Substitutions in a minibinder designed against a Thorarchaeota VOC family protein

The target is a VOC family protein from a Thorarchaeota archaeon, possibly a single domain of it: MSRVYYFEMPVEDFERAIEFYETVFGWKITRSERPSGPYYSVNTGDDTKPGINGSFFKKEEGWSSVSNVINVDDIDDCITKLQELGGEIVFPKTTINGVGYLAYFKDTEGNTFGMMQNDPEAKSKDGM

The starting design is a 71-residue minibinder: GLSKKEIKEVVKRLARKYLPGLPMVNNVAANASADDIMAVMKKKGFKDIEKLSKKQAIELLAALFERLYNQ

Computed backbone of the complex, before any changes:
């Protein structure tokens, strides 16, 4: 079985969102600088509590809602199966070095999800 | 030819047009430099960023994603 394990939240004003979620729910939000832009890691609790962690991303024109990422054991098998069942890959499998493989799909109901296979040995072939 | 600013705007437009529901991808598109975009264009053999098919635009964005997330 594969769980939703991560959420992606678009936000317009990072300081406002950080104050809201830290105050209301006690989330711990950490900013780091990356070549892809500022990255906000969102910790919603420790391992002793049920829940998932996530990220904040700058909201762009065209507004998206919070999206979820499913943790999978075999992303290639999932890609094959979802396409056979009427799903669509909308963003192809990409490598995140040291983390794993990420793809985005649309299900039969029109919902978009990410899916991630964890692989600490994952290494991209330099833009291949 | 397109200026560096114009190249960056085309990439943001492509991400919003084809992948509006993907915050990580749109974040990459918003922060990619013109140099990174042109490097990926050249590697993929894409000649005109304004004439990419949907499939080619998504390939460009995927390659940019990998390039920026793995730096």

The site spans target strands bearing Glu8, Phe57, Phe91, Leu102 and Tyr104, along with loops around Ser36, Glu60 and Asn97. Binder helix 2 lies against Glu8, Phe57 and the Ser36 loop, while helix 4 follows the stretch from Phe91 to Asn97 and also reaches Pro35 and Ser36. All structures and effects on binding described here come from computational prediction, and none is measured. Each round makes one substitution in the parent, the best binder so far, which changes only when a variant surpasses it.

Round 1 makes F65I in helix 4. Judged against the parent, the variant's predicted hold on the target is neither firmer nor looser. Phe65 rests against target Phe91, Thr94, Ile96 and Leu102, and the smaller isoleucine reaches only Phe91 and Thr94. Binder Leu61 moves onto Phe91, which may offset the loss. The parent keeps Phe65.

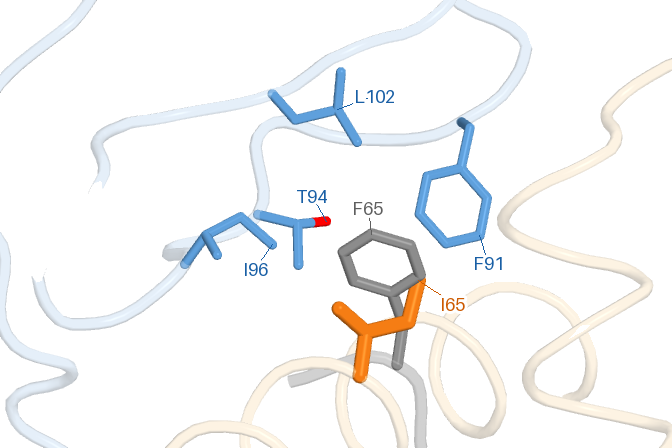
F65I beside target Phe91, Thr94, Ile96 and Leu102, with the old side chain in gray, the new one in orange and target residues in blue. Throughout, dashed lines are the polar contacts of just the one model drawn; some don't hold up in repeat predictions, and the text doesn't count them.

Once K43R is introduced in helix 3 in round 2, the modelled interaction persists essentially unaltered. Lys43 forms a salt bridge with target Asp126, whereas arginine, despite its like charge, makes no lasting contact. The bridge therefore seems to contribute little, and the parent is unchanged.

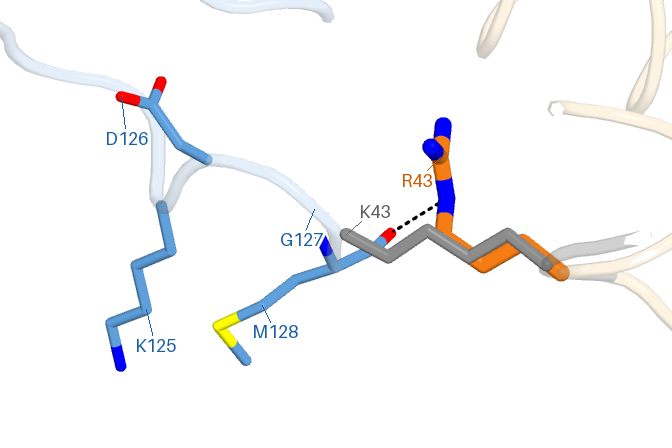
K43R near target Lys125, Asp126, Gly127 and Met128.

Round 3 places N27Y in helix 2, and predicted binding is impaired. Asn27 hydrogen-bonds to the backbone of target Ser36 and touches Phe57. Tyrosine still bonds to Ser36 but leaves Phe57, and binder Asn31, Leu68 and Tyr69 lose contacts with the Ser36 loop. The bulky ring probably disturbs how this loop sits against the binder. Asn27 stays.

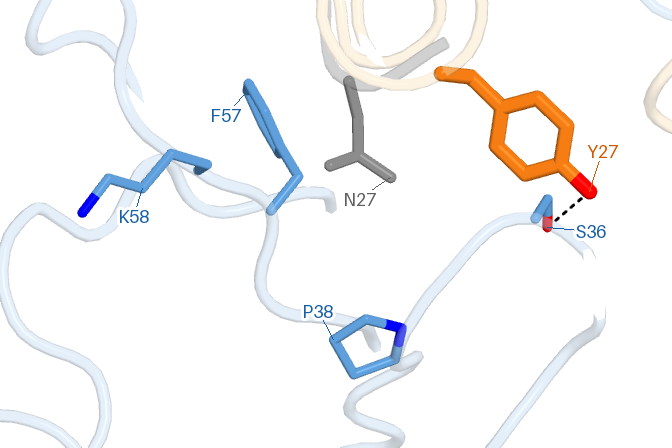
N27Y with target Ser36, Pro38, Phe57 and Lys58.

Round 4 tries N27Q, and the variant's computed hold is firmer than the parent's. Glutamine keeps the Ser36 backbone bond and the Phe57 contact, adds a hydrogen bond to the backbone of target Pro38, and lies along Gly37 and Pro38. An extra methylene apparently lets the amide reach further along the loop without the bulk of a ring. This variant becomes the parent.

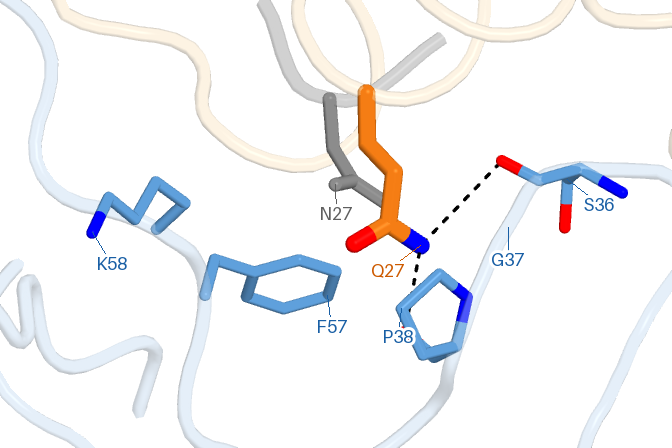
N27Q with target Ser36, Gly37, Pro38 and Phe57.

With P23L in helix 2 in round 5, the interaction is predicted to strengthen. In this parent Pro23 touches target Glu8, Phe57 and Trp63. Leucine gives up Trp63 but extends to Met9 and Pro10, so the gain plausibly comes from a longer nonpolar side chain covering more of that strand. Leu23 is carried forward with Gln27.

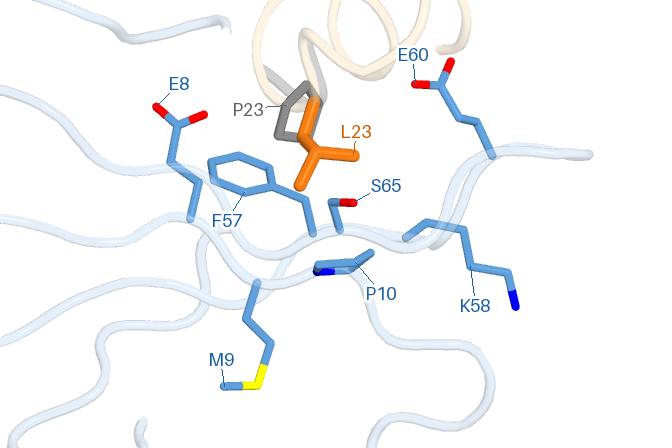
P23L with target Glu8, Met9, Pro10 and Phe57.

In round 6, binding under Q27H is expected to be impaired. Histidine reproduces glutamine's hydrogen bonds to the backbone of target Ser36 and Pro38 and still meets Gly37 and Phe57, so its own contacts do not explain the decline. Elsewhere, binder Met24, Leu68 and Tyr69 lose contacts while Val25 and Asn70 gain some. As with tyrosine, a rigid ring here may shift the surrounding interface. Gln27 is retained.

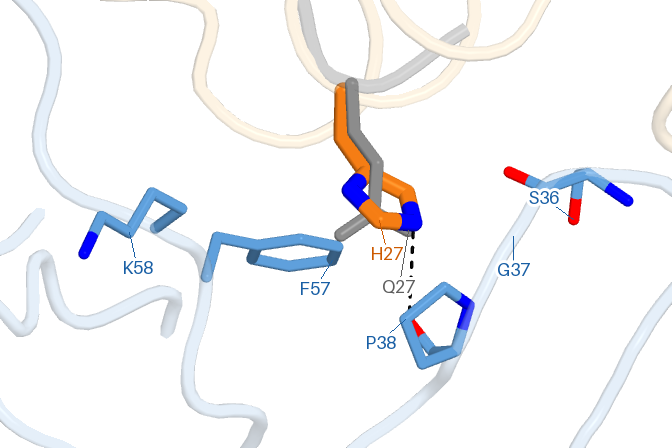
Q27H with target Ser36, Gly37, Pro38 and Phe57.

Round 7 makes V25W in helix 2, and the predicted hold is far looser than the parent's. Val25 touches target Phe91, and tryptophan adds Thr94 and Tyr104. However, binder Leu23 comes away from Glu8 and Met9, and Met24 from Leu102. The indole probably props helix 2 off the strands, a cost that a new salt bridge from binder Arg16 to target Glu60 does not repay. Val25 remains.

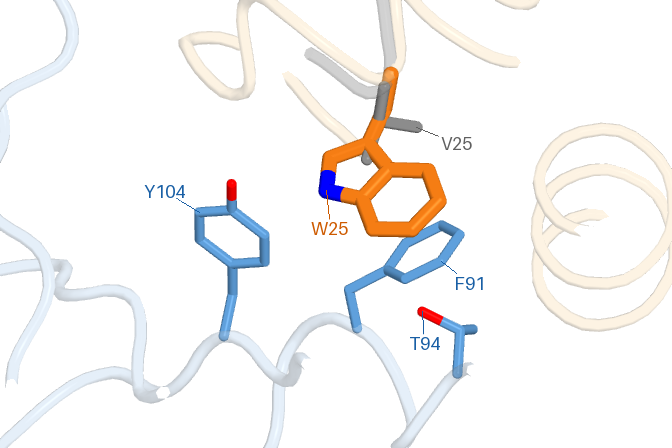
V25W with target Phe91, Thr94 and Tyr104.

Once A62G is introduced in helix 4 in round 8, the modelled interaction weakens. The alanine methyl sits against target Phe91 and Pro92, whereas glycine only grazes Phe91 and Thr94. Although binder Ile58 gains a contact with Phe91, removing the methyl likely leaves a gap, and glycine also tends to destabilize helices. The parent keeps Ala62.

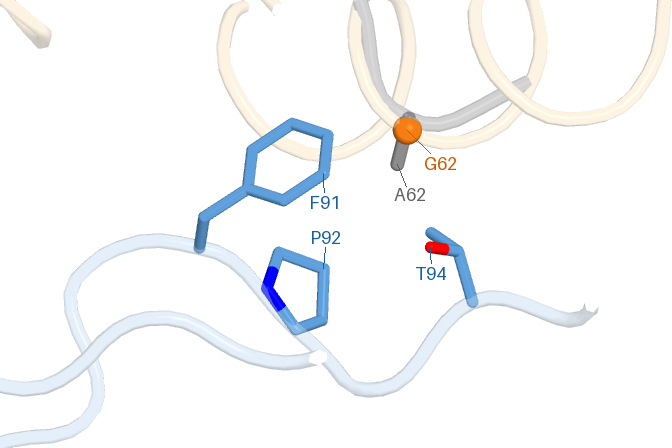
A62G with target Phe91, Pro92 and Thr94.

Round 9 tests L23Y, under which predicted binding is preserved. Tyrosine retains leucine's contacts with target Glu8, Pro10 and Phe57, loses Met9, and hydrogen-bonds to the backbone of target Ser65. The position appears to accept either an aliphatic or an aromatic side chain that reaches Pro10. With no clear gain, Leu23 stays.

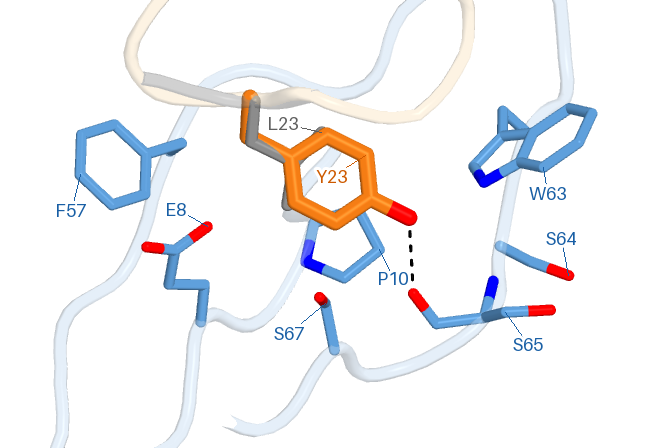
L23Y with target Glu8, Pro10, Phe57 and Ser65.

Round 10 makes L68F in helix 4, and the variant's computed hold is looser. Like leucine, phenylalanine touches target Pro35 and Ser36, but binder Asn31 loses Gly37 and Gln71 loses Pro35, while Gln27 gains Ser36. The larger ring may nudge the loop away from some of its other partners. The substitution is dropped.

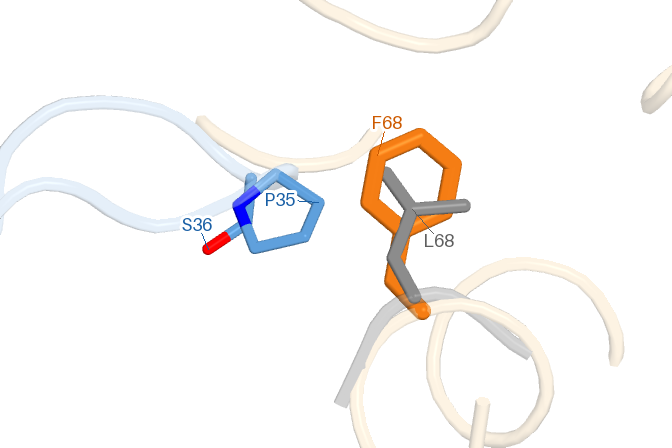
L68F against target Pro35 and Ser36.

With I58T in helix 4 in round 11, the interaction is predicted to weaken. Ile58 lies against target Pro92, and threonine touches both Pro92 and Phe91, so no lost contact accounts for the result. A smaller side chain bearing a hydroxyl may simply suit this nonpolar patch less well. Ile58 is kept.

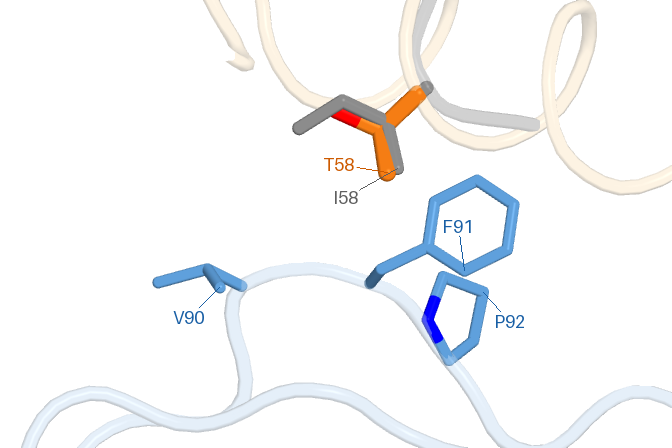
I58T with target Val90, Phe91 and Pro92.

In round 12, modelled binding under L68N is impaired. Asparagine keeps target Ser36 but lets go of Pro35, and binder Gln71, Tyr69 and Met24 also lose contacts, with gains at Val28 and Lys43. Taken with L68F, this suggests that the loop prefers a nonpolar partner of about leucine's size. The parent is unchanged.

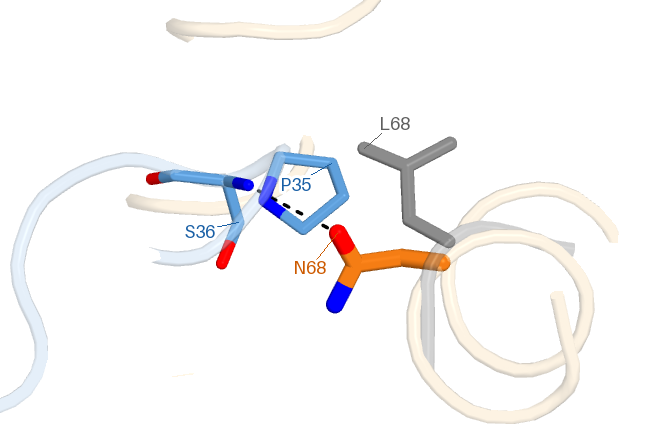
L68N against target Pro35 and Ser36.

Round 13 places N70Y in helix 4, and the predicted hold is looser than the parent's. Asn70 hydrogen-bonds to the backbone of target Thr95 and Asn97, whereas tyrosine finds no stable partner. Binder Leu68 also leaves Pro35 and Ser36, and Met24 leaves Leu102. The compact amide seems to fasten this end of the helix, and it is retained.

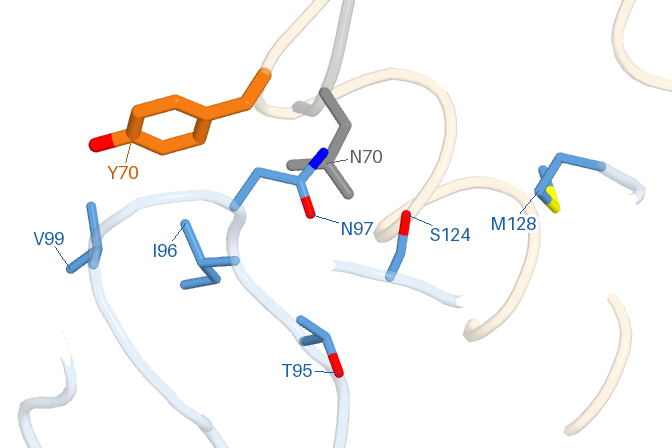
N70Y near target Thr95, Ile96, Asn97 and Ser124.

Once F65L is introduced in round 14, the computed interaction weakens sharply. Phe65 spans target Phe91, Thr94, Ile96 and Leu102, but the leucine variant cannot be placed reliably on the target, so its contacts are unknown. Because isoleucine is tolerated here, neither smaller size nor loss of the ring is a sufficient explanation. Side-chain shape may matter, though the cause is unresolved. Phe65 stays.

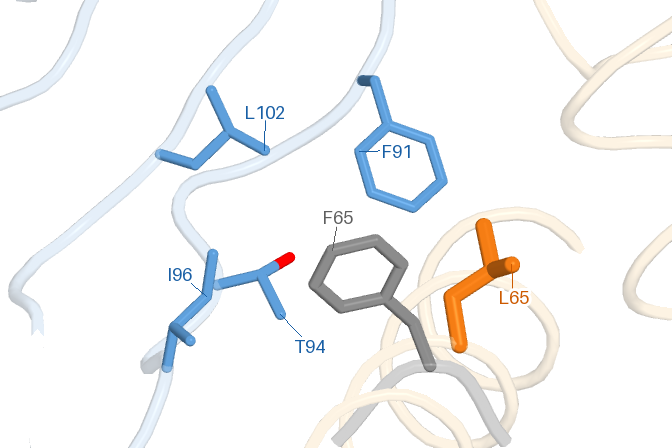
F65L with target Phe91, Thr94, Ile96 and Leu102.

Round 15 makes L61Q in helix 4, and binding is predicted to be preserved. Both leucine and glutamine merely brush target Phe91, which may be why a polar residue is accepted. Binder Met24 loses its contact with target Leu102 at no evident cost. The parent keeps Leu61.

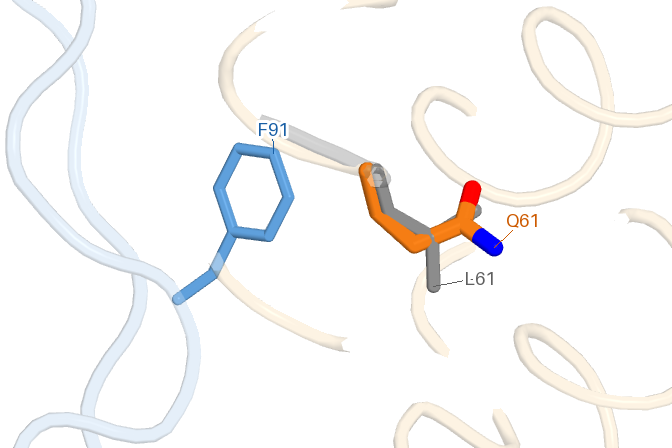
L61Q beside target Phe91.

Round 16 tries M24R in helix 2, and the variant's modelled hold is firmer. Met24 touches target Glu8, Phe57 and Leu102. Arginine gives up Leu102 and stays against Phe57, while forming a salt bridge with Glu8 and a hydrogen bond to Tyr104. Nearby, binder Val25 gains Tyr104, and Leu23 trades Glu8 for Glu60. The guanidinium probably satisfies a carboxylate and a hydroxyl for which methionine is a poor partner. Arg24 joins Leu23 and Gln27 in the parent.

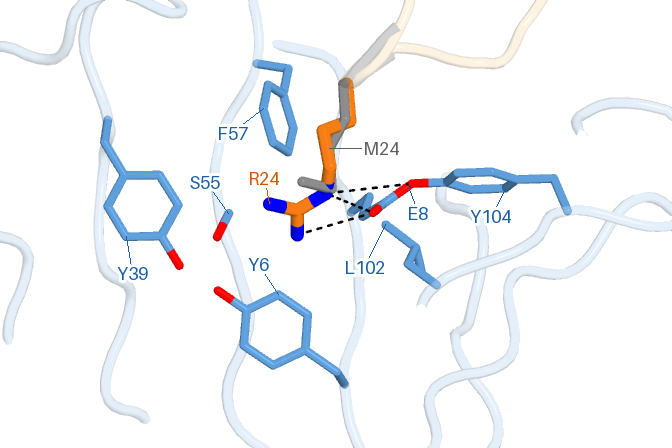
M24R with target Glu8, Phe57, Leu102 and Tyr104.

When L68F is introduced into this parent in round 17, the predicted interaction weakens greatly. Phenylalanine again keeps leucine's contacts with target Pro35 and Ser36, and binder Asn31 again loses Gly37, though it gains a bond to the Ser36 backbone. This time Arg24 also loses its hydrogen bond to Tyr104, and Lys43 loses close contact with Asp126. A disturbance that spreads to Arg24 may explain the larger penalty. Leu68 remains.

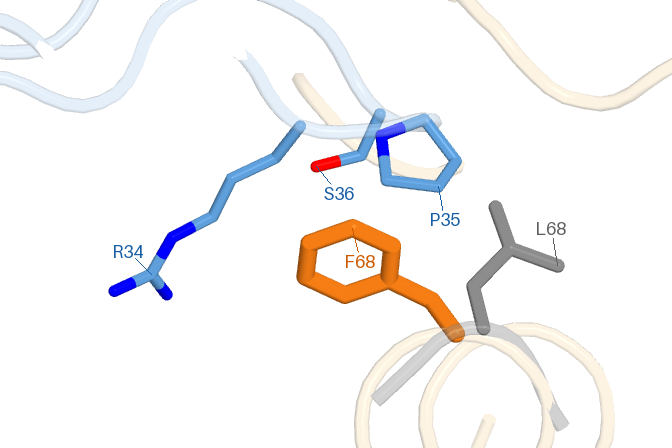
L68F with target Arg34, Pro35 and Ser36.

In round 18, expected binding under G21R, in the loop before helix 2, is preserved. Gly21 makes a backbone hydrogen bond to target Glu60, whereas arginine lies against Trp63 and bonds to the backbone of Gly110. Meanwhile the salt bridge from binder Arg16 to target Glu61 is lost, as are the contacts of Leu23 with Glu60 and Val25 with Tyr104. Gains and losses appear to cancel, and Gly21 is kept.

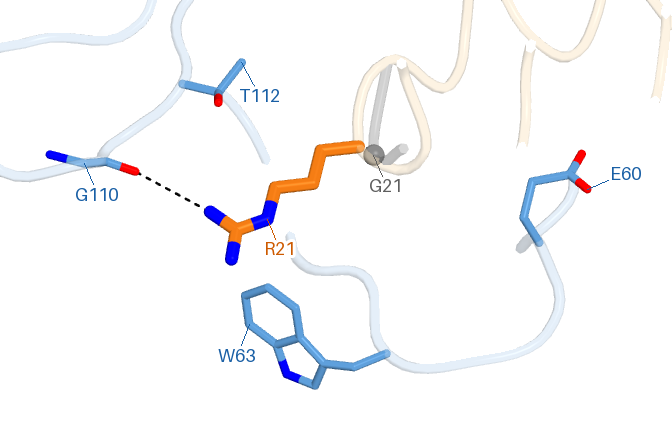
G21R with target Glu60, Trp63, Gly110 and Thr112.

The best design overall carries P23L, M24R and N27Q. It is predicted to bind far better than the starting design, and its interface is modelled with confidence.

Its sequence is: GLSKKEIKEVVKRLARKYLPGLLRVNQVAANASADDIMAVMKKKGFKDIEKLSKKQAIELLAALFERLYNQ

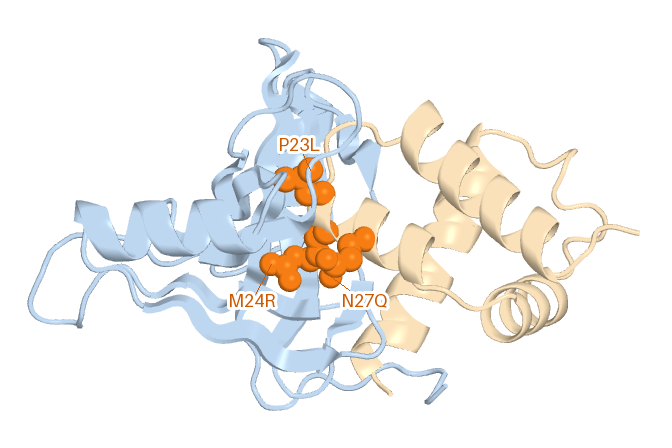
The final complex, with the target in pale blue, the binder in pale orange and the side chains that differ from the start as orange spheres.

Against this target, the predictions favor a binder whose helix 2 matches the mixed chemistry of the strands and the adjoining loop. That means leucine or tyrosine at binder position 23 to reach target Pro10 and Phe57, arginine at 24 to pair with Glu8 and Tyr104, a compact valine at 25 beside Phe91, and glutamine at 27 to bond with the backbone of Ser36 and Pro38. On helix 4 they favor nonpolar Ile58 and Ala62 against target Phe91 and Pro92, phenylalanine or isoleucine at 65, leucine at 68 against Pro35, and the Asn70 amide for the backbone of Thr95 and Asn97. Binder positions 21, 43 and 61 each tolerate the one alternative tried.

The predictions disfavor rings at binder positions 25, 27, 68 and 70, polar replacements at 58 and 68, glycine at 62 and leucine at 65. Added contacts at one position appear to help only when the neighboring residues stay well seated on the target.